A glutamate wedged between two cysteines is the landmark of this site on NrdH-redoxin, a small thioredoxin-like protein from Gammaproteobacteria. The binder is an antibody Fv with a heavy chain (HC) and a light chain (LC), each numbered sequentially from its first residue. Every structure and binding verdict here is computed, and none has been checked at the bench.

Target: MTPTLTVLSRPDCELCEYLGLALQQHLQGRAALVWRDVDEREDWQRRYGLKIPVVLDANGLVVMSGTFDAARLPPALR

Starting Fv: VH: QVQLVQSGAEVKKPGASVKVSCKASGYSLFNYLMHWVRQAPGQRPEWMGWILTDLDVKKYSQKFQDRVNLTRDTSASTVFMELINLRFEDTAIYYCIRLRGNPPWGQGTLVTVSS VL: EIVLTQSPLSLPVTLGQPASISCRSSQDVRNFNGINYLNWFQQRPGQSPRRLIYKASNRDSGVPDRFSGSGSGTDFTLRISRVEAEDIGVYYCMQSKNLILTFGQGTRLEIK

Structure prediction before any mutation:
Amino acid sequence: MTPTLTVLSRPDCELCEYLGLALQQHLQGRAALVWRDVDEREDWQRRYGLKIPVVLDANGLVVMSGTFDAARLPPALR
Amino acid sequence: QVQLVQSGAEVKKPGASVKVSCKASGYSLFNYLMHWVRQAPGQRPEWMGWILTDLDVKKYSQKFQDRVNLTRDTSASTVFMELINLRFEDTAIYYCIRLRGNPPWGQGTLVTVSS
Amino acid sequence: EIVLTQSPLSLPVTLGQPASISCRSSQDVRNFNGINYLNWFQQRPGQSPRRLIYKASNRDSGVPDRFSGSGSGTDFTLRISRVEAEDIGVYYCMQSKNLILTFGQGTRLEIK
């Protein structure tokens, strides 16, 4: 199965668009990106609403936030 | 309301460089992306690149990547576009753009390259 | 690279009549979030471009309601319901998908 990364974002977030582009270019299909609005869930909004973009792994753990850093990806995706 | 105010017009010789400033007047700006475009006489605007002001992250168009440098001074809410090794065809009005701004365009800076 | 093609390039109109300008994109301008990253700008001679429309159909602050934008994906239209003398200028579409800007050729609107 292709691993999944969730990108928490909002509409009109240029930093979120930057991070997503950097991820797509680096990953080249090795992981699927699922885009979600941070405001969809109250717990996401409280924890991440001021920190977007935030990238979560399949277990909901934060992989990176703000800027792209390939070293923060799981080793198989670096 | 944030306004973009650019530095004044410049006349340069071929081979020189120019550094155009763009100051965001108003509240402190964080996590904004500033584009630069130029418009030669009678031509459509042409994208040069962008800088993300908080993180000093940049992207340049392929055409300009060897000659353009975008920098910022976050304490002054100012970004800079430097274009080196100027040629006659670099004569244009240079604009900073913040797409989420209102107005989104700076007033423009005419750079004239002549011998 | 996303290429925008405007039609017509020259648009003579009679005052008070409607006008339409087409912008066709070589690729879908919607990003992963479904937003159409398509803008319309008006440029009067000697002036900075003025934004009229963003996200394909949203009028910018202070833009008269005779201007409207429509379309999605690859085909977009700017409409002026009733052309006024101050509408003379060059109109550009611009896309910002993936944070790369490209512009259409421009449409020169003239009063005939």

That glutamate is E14. It shares a helix with L15, E17, Y18 and L21, while P11 and D12 lie in the preceding loop and W35 on a nearby strand. Binder residues are tagged HC or LC, and untagged ones belong to the target. Each variant is built on the current lead, the best design so far, which is initially the starting Fv.

## Variant 1: three loops at once

Problem: What is the net effect on predicted binding of HC V57→I, HC R100→D and LC F32→I together?

Solution: A net loss. In the current lead, HC V57 rests on Y18, LC F32 lies against W35, and HC R100 in CDR-H3 touches D12 and E14 while hydrogen bonding to the D12 backbone. The variant has no reliable pose, so its contacts are unknown. An aspartate beside two target acids is a plausible culprit, but the swaps cannot be separated. The starting Fv stays.

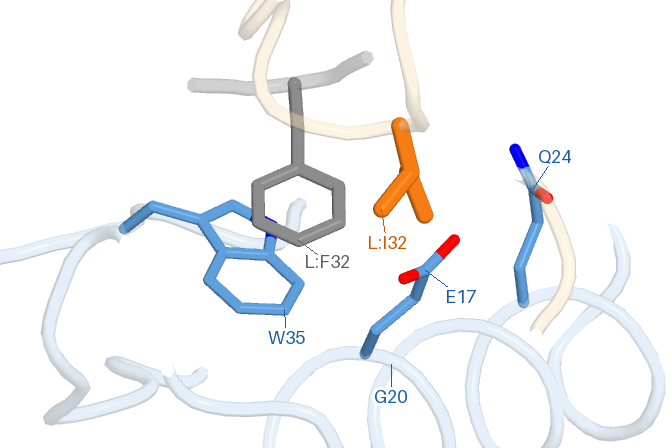
LC F32→I near E17, G20, Q24 and W35, with the old side chain in gray, the new one in orange and target residues in blue. Only one of the repeated predictions is pictured each time, with dashes for its possible hydrogen bonds; the discussion ignores those that don't recur across predictions.

## Variant 2: HC 33 and LC 37

Problem: With HC L33→Y and LC Y37→E, would you expect a stronger or weaker binder?

Solution: Much weaker, by prediction. HC L33 in CDR-H1 originally leans on E14, and LC Y37 in CDR-L1 just grazes E17. The variant cannot be placed with confidence. The new glutamate may repel E17, or the tyrosine may fit poorly beside E14. Neither swap is kept.

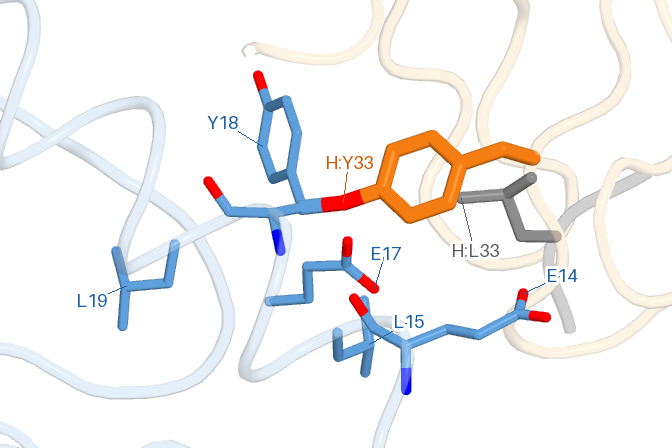
HC L33→Y among E14, L15, E17 and Y18.

## Variant 3: a light-chain trio

Problem: Does the variant with LC I35→T, LC Y37→H and LC N98→P gain or lose predicted affinity?

Solution: It loses affinity, and its modelled pose is uncertain. Beforehand, LC I35 covers P11, LC Y37 skims E17, and LC N98 in CDR-L3 meets L21 while its backbone hydrogen bonds to E17. Threonine offers less greasy surface, and proline restricts the backbone and has no amide hydrogen to donate. Either could contribute. The current lead stands.

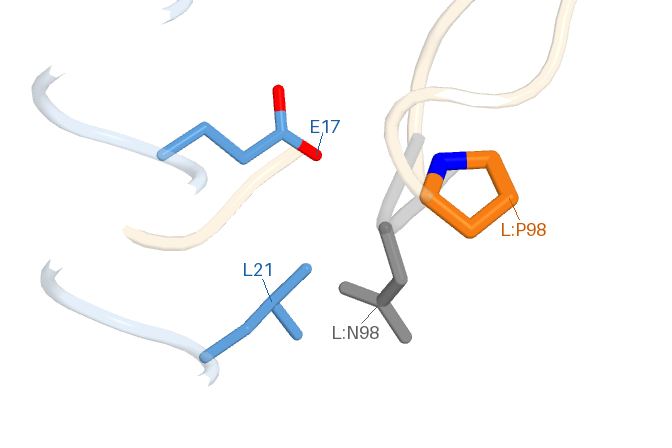
LC N98→P beside E17 and L21.

## Variant 4: an acid in CDR-L3

Problem: What does LC N98→D alone do to predicted binding?

Solution: It has essentially no net effect. The similarly shaped aspartate keeps the contact with L21 but loses the backbone hydrogen bond to E17. Elsewhere, HC N31 reaches L15 and LC F32 reaches Q24, which may offset the loss. The swap is not carried forward.

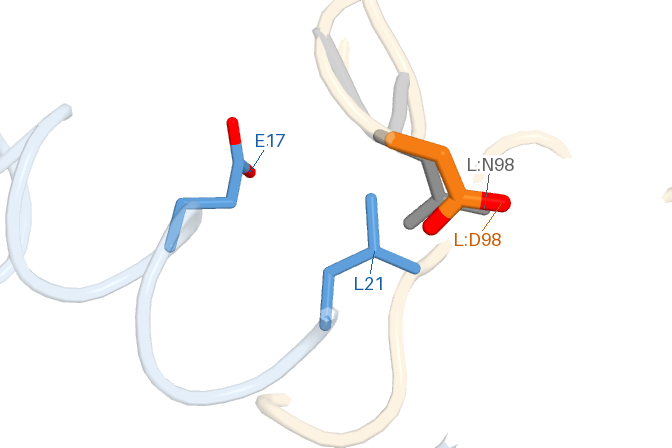
LC N98→D next to E17 and L21.

## Variant 5: two rings in the heavy chain

Problem: Do HC L33→F and HC R100→H make for a stronger or weaker predicted binder?

Solution: Stronger. Where leucine touched only E14, HC F33 spreads across E14, L15 and Y18, a good match between a flat nonpolar ring and an oily stretch of helix. HC H100 stays against D12 and E14 but gives up arginine's hydrogen bond. HC L99 also picks up E14 and LC F32 picks up G20, while HC V57 slips from Y18.

Broader packing is a reasonable explanation, though the credit belongs to the pair. This variant becomes the current lead.

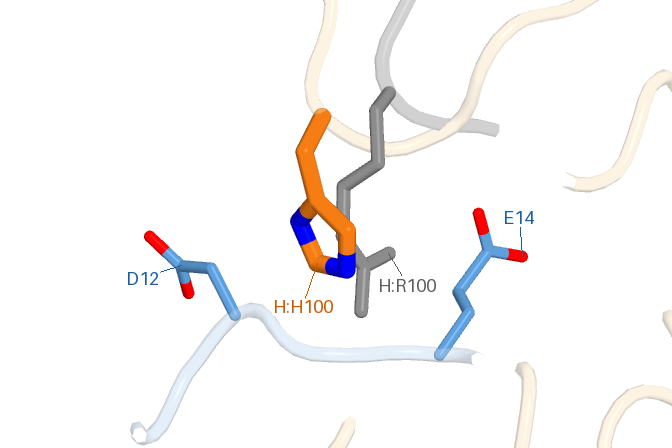
HC R100→H against D12 and E14.

## Variant 6: LC 32 by itself

Problem: Is predicted affinity gained or lost with LC F32→I alone?

Solution: It is lost. Here the phenylalanine in CDR-L1 spans E17, G20, L21, Q24 and W35, whereas isoleucine holds only W35. LC N33 gains W35 and HC F33 forms a backbone hydrogen bond to E14, but HC L55 leaves T67 and HC L99 leaves E14. In this setting the smaller side chain seems unable to bridge helix and strand, and the phenylalanine stays.

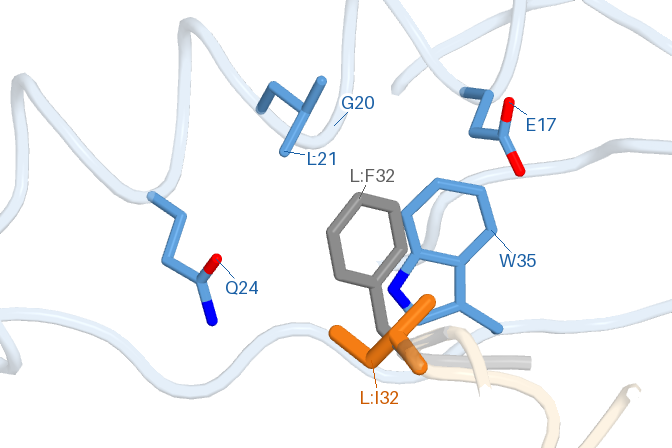
LC F32→I with E17, G20, L21, Q24 and W35.

## Variant 7: a tyrosine in CDR-H3

Problem: What is the net effect of HC H100→Y on modelled binding?

Solution: A net gain. Tyrosine lies against D12 and E14, just as histidine did. The new contacts appear in the light chain: LC N33 meets W35, and LC K55 settles against P11 and hydrogen bonds to its backbone. The larger ring may seat the Fv more snugly on the target loop. As the only swap, it earns the credit and joins the current lead.

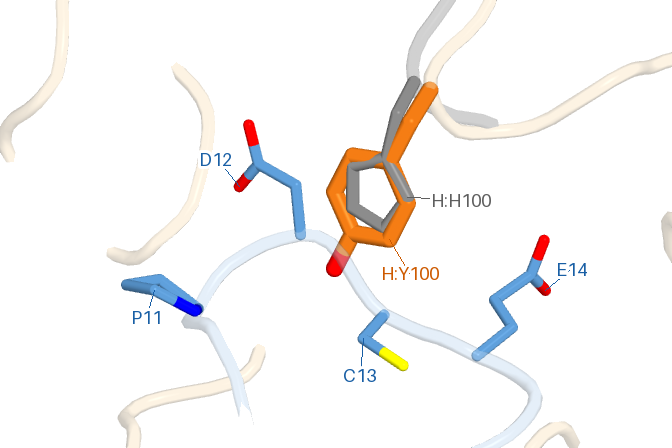
HC H100→Y alongside P11, D12, C13 and E14.

## Variant 8: CDR-H2 and CDR-L1

Problem: If HC V57→I, LC N33→M and LC Y37→A are made together, is the predicted binder stronger or weaker?

Solution: Stronger. Isoleucine's extra carbon turns a glancing touch on Y18 into real packing. The long, flexible LC M33 trades asparagine's W35 contact for R10, P11 and D37, while LC A37 gives up tyrosine's contact with E17. LC N31 loses its hydrogen bond to E17, and LC K55 lets go of P11.

The added nonpolar contact may outweigh these losses, but no swap is isolated. All three enter the current lead.

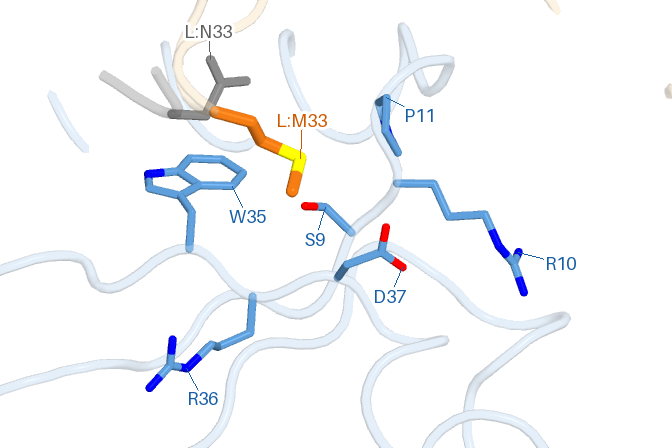
LC N33→M near R10, P11, W35 and D37.

## Variant 9: two smaller side chains

Problem: Do LC N31→A and LC L99→V raise or lower predicted affinity?

Solution: They lower it sharply. LC N31 only brushed P11 and E17, and alanine makes no lasting contact. LC L99 in CDR-L3 nestled among E14, E17 and Y18, but the shorter valine touches E17 and L21 instead. HC H35 loses its hydrogen bond to E14, HC L99 comes off E14, and HC F33 comes off L15.

A new salt bridge from HC R98 to E14 does not compensate. The disturbance around E14 points toward the valine, although the alanine may share the blame. Both are dropped.

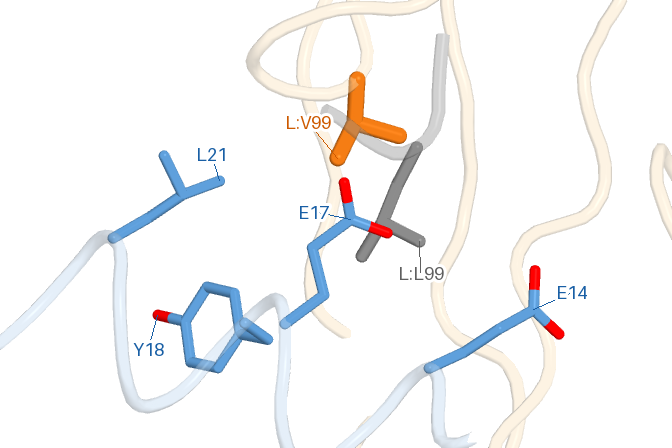
LC L99→V facing E14, E17, Y18 and L21.

## Variant 10: LC 98 revisited

Problem: On the current lead, how does LC N98→D change predicted binding?

Solution: There is again no real change. The L21 contact survives and the backbone hydrogen bond to E17 goes, this time with nothing gained elsewhere. That bond apparently contributes little. Asparagine remains.

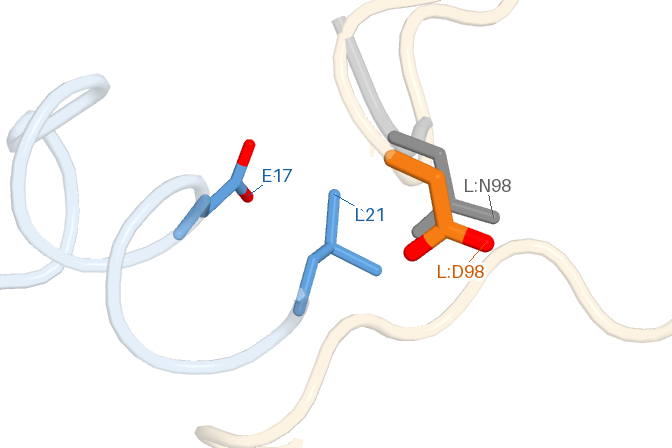
LC N98→D in the updated design, with E17 and L21.

## Variant 11: both phenylalanines

Problem: Would you predict a stronger or weaker binder from HC F33→K with LC F32→Y?

Solution: Far weaker, with no trustworthy pose. In the current lead, HC F33 covers E14, L15 and Y18, and LC F32 sits against C16, E17 and W35. Lysine could in principle pair with E14, but it replaces a ring on a partly hydrophobic patch, while tyrosine adds a hydroxyl that needs room and a partner. Either may be costly, and neither is adopted.

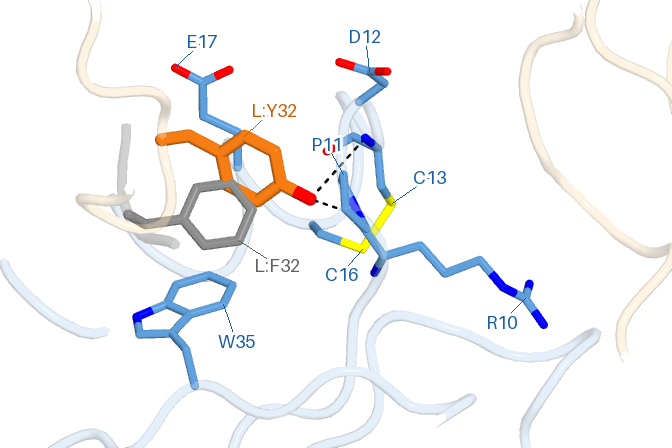
LC F32→Y near C13, C16, E17 and W35.

## Variant 12: a polar exchange

Problem: Does LC S96→N gain or lose affinity in the model?

Solution: Neither; affinity is about conserved. This CDR-L3 serine has no persistent contact with the target, and asparagine only just reaches E17. The position looks peripheral, and the current lead is unchanged.

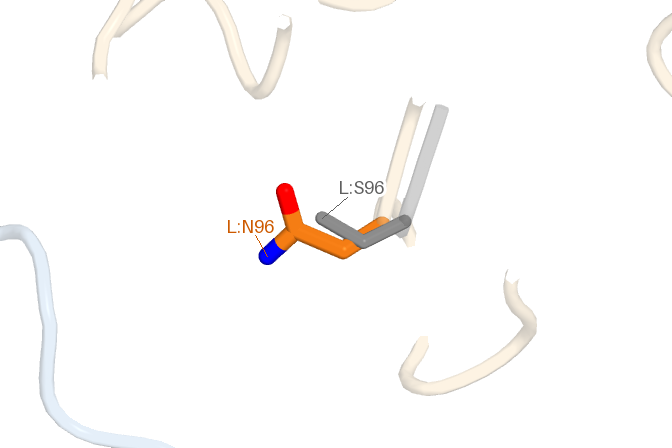
LC S96→N, with no target residue close enough to be drawn.

## Variant 13: one larger, one smaller

Problem: What is the net predicted effect of HC F33→W plus LC L99→G?

Solution: A large loss, and the variant's placement is unresolved. Both original residues press on E14 and Y18, with HC F33 also on L15 and LC L99 also on E17. Tryptophan may crowd the helix, while glycine removes a side chain altogether and may loosen CDR-L3. The current lead keeps both residues.

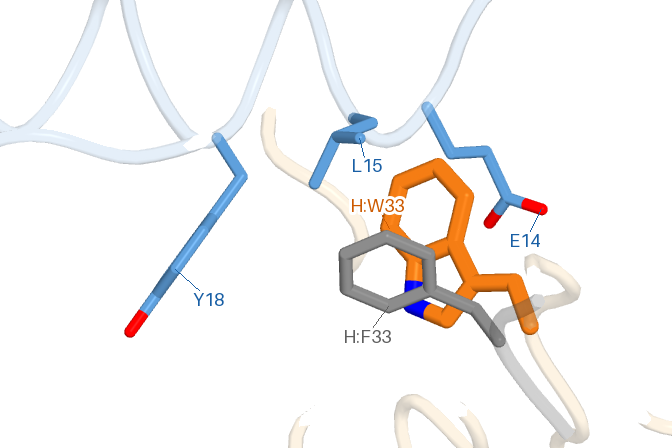
HC F33→W with E14, L15 and Y18, shown with the variant laid onto the earlier design's pose.

## Variant 14: LC 32 revisited

Problem: Made on the current lead, does LC F32→I give a stronger or weaker predicted binder?

Solution: Stronger, reversing variant 6. Phenylalanine here touches C16, E17 and W35, whereas isoleucine reaches E17, G20, L21, Q24 and W35. LC N31 and LC M33 both close on E17, although LC M33 leaves R10 and D37 and HC I57 leaves Y18.

The swaps adopted since variant 6 include the neighbors LC M33 and LC A37, which may have changed how this loop sits. Both times, the favored residue is the one that spans from G20, L21 and Q24 to W35. Isoleucine joins the current lead.

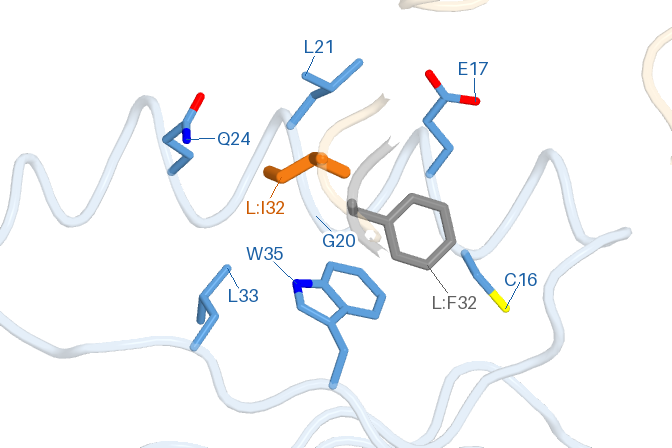
LC F32→I among C16, E17, G20, L21, Q24 and W35.

## Variant 15: the first loop of each chain

Problem: Is predicted affinity gained or lost with HC N31→I, HC F33→Y and LC N31→Y?

Solution: It drops steeply, and no dependable pose emerges. Before the swaps, HC N31 touches L15, HC F33 covers E14, L15 and Y18, and LC N31 rests on E17. Tyrosine at HC 33 also featured in variant 2, so a poorly accommodated hydroxyl is one suspect, but extra bulk at either position 31 could matter too. None is kept.

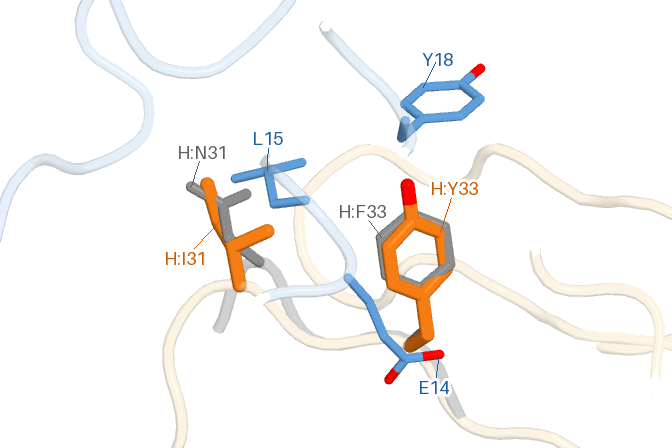
HC F33→Y and HC N31→I near E14, L15 and Y18, with the variant laid onto the earlier design's pose.

## What the target wants

The best design is variant 14, carrying HC L33→F, HC V57→I, HC R100→Y, LC F32→I, LC N33→M and LC Y37→A. It is predicted to bind far better than the starting Fv, with a confidently modelled interface.

Final Fv: VH: QVQLVQSGAEVKKPGASVKVSCKASGYSLFNYFMHWVRQAPGQRPEWMGWILTDLDIKKYSQKFQDRVNLTRDTSASTVFMELINLRFEDTAIYYCIRLYGNPPWGQGTLVTVSS VL: EIVLTQSPLSLPVTLGQPASISCRSSQDVRNIMGINALNWFQQRPGQSPRRLIYKASNRDSGVPDRFSGSGSGTDFTLRISRVEAEDIGVYYCMQSKNLILTFGQGTRLEIK

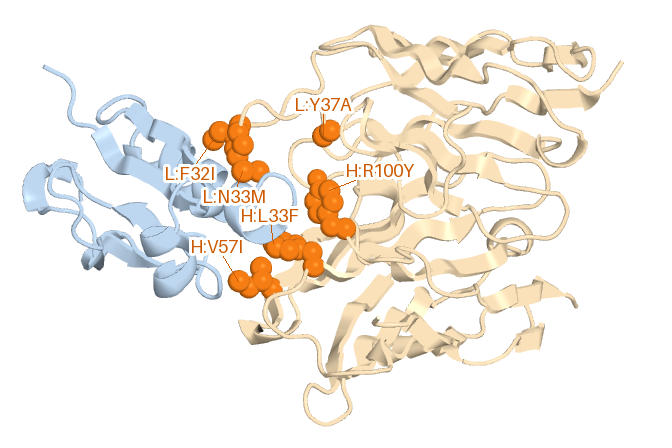
The final complex, with the target in pale blue, the binder in pale orange and side chains that differ from the start as orange spheres.

The predictions favor close nonpolar packing along the helix, despite its acidic residues. Phenylalanine at HC 33 and leucine at LC 99 cover the stretch from E14 to Y18, supported by HC W50 and HC L52. Tyrosine is preferred over histidine at HC 100, against D12 and E14. Polar anchors come from HC H35, hydrogen bonded to E14, and LC K55, salt bridged to D12.

At LC 32, the models favor a hydrophobic side chain that bridges the helix and W35, which means isoleucine once LC M33 and the other adopted swaps are present. LC 96 and LC 98 tolerate the conservative swaps tried.

The predictions argue against tyrosine, tryptophan or lysine at HC 33, shrinking LC 99, proline at LC 98, and acids at HC 100 or LC 37. Each of those was tried only alongside other swaps, so they are cautions rather than isolated effects.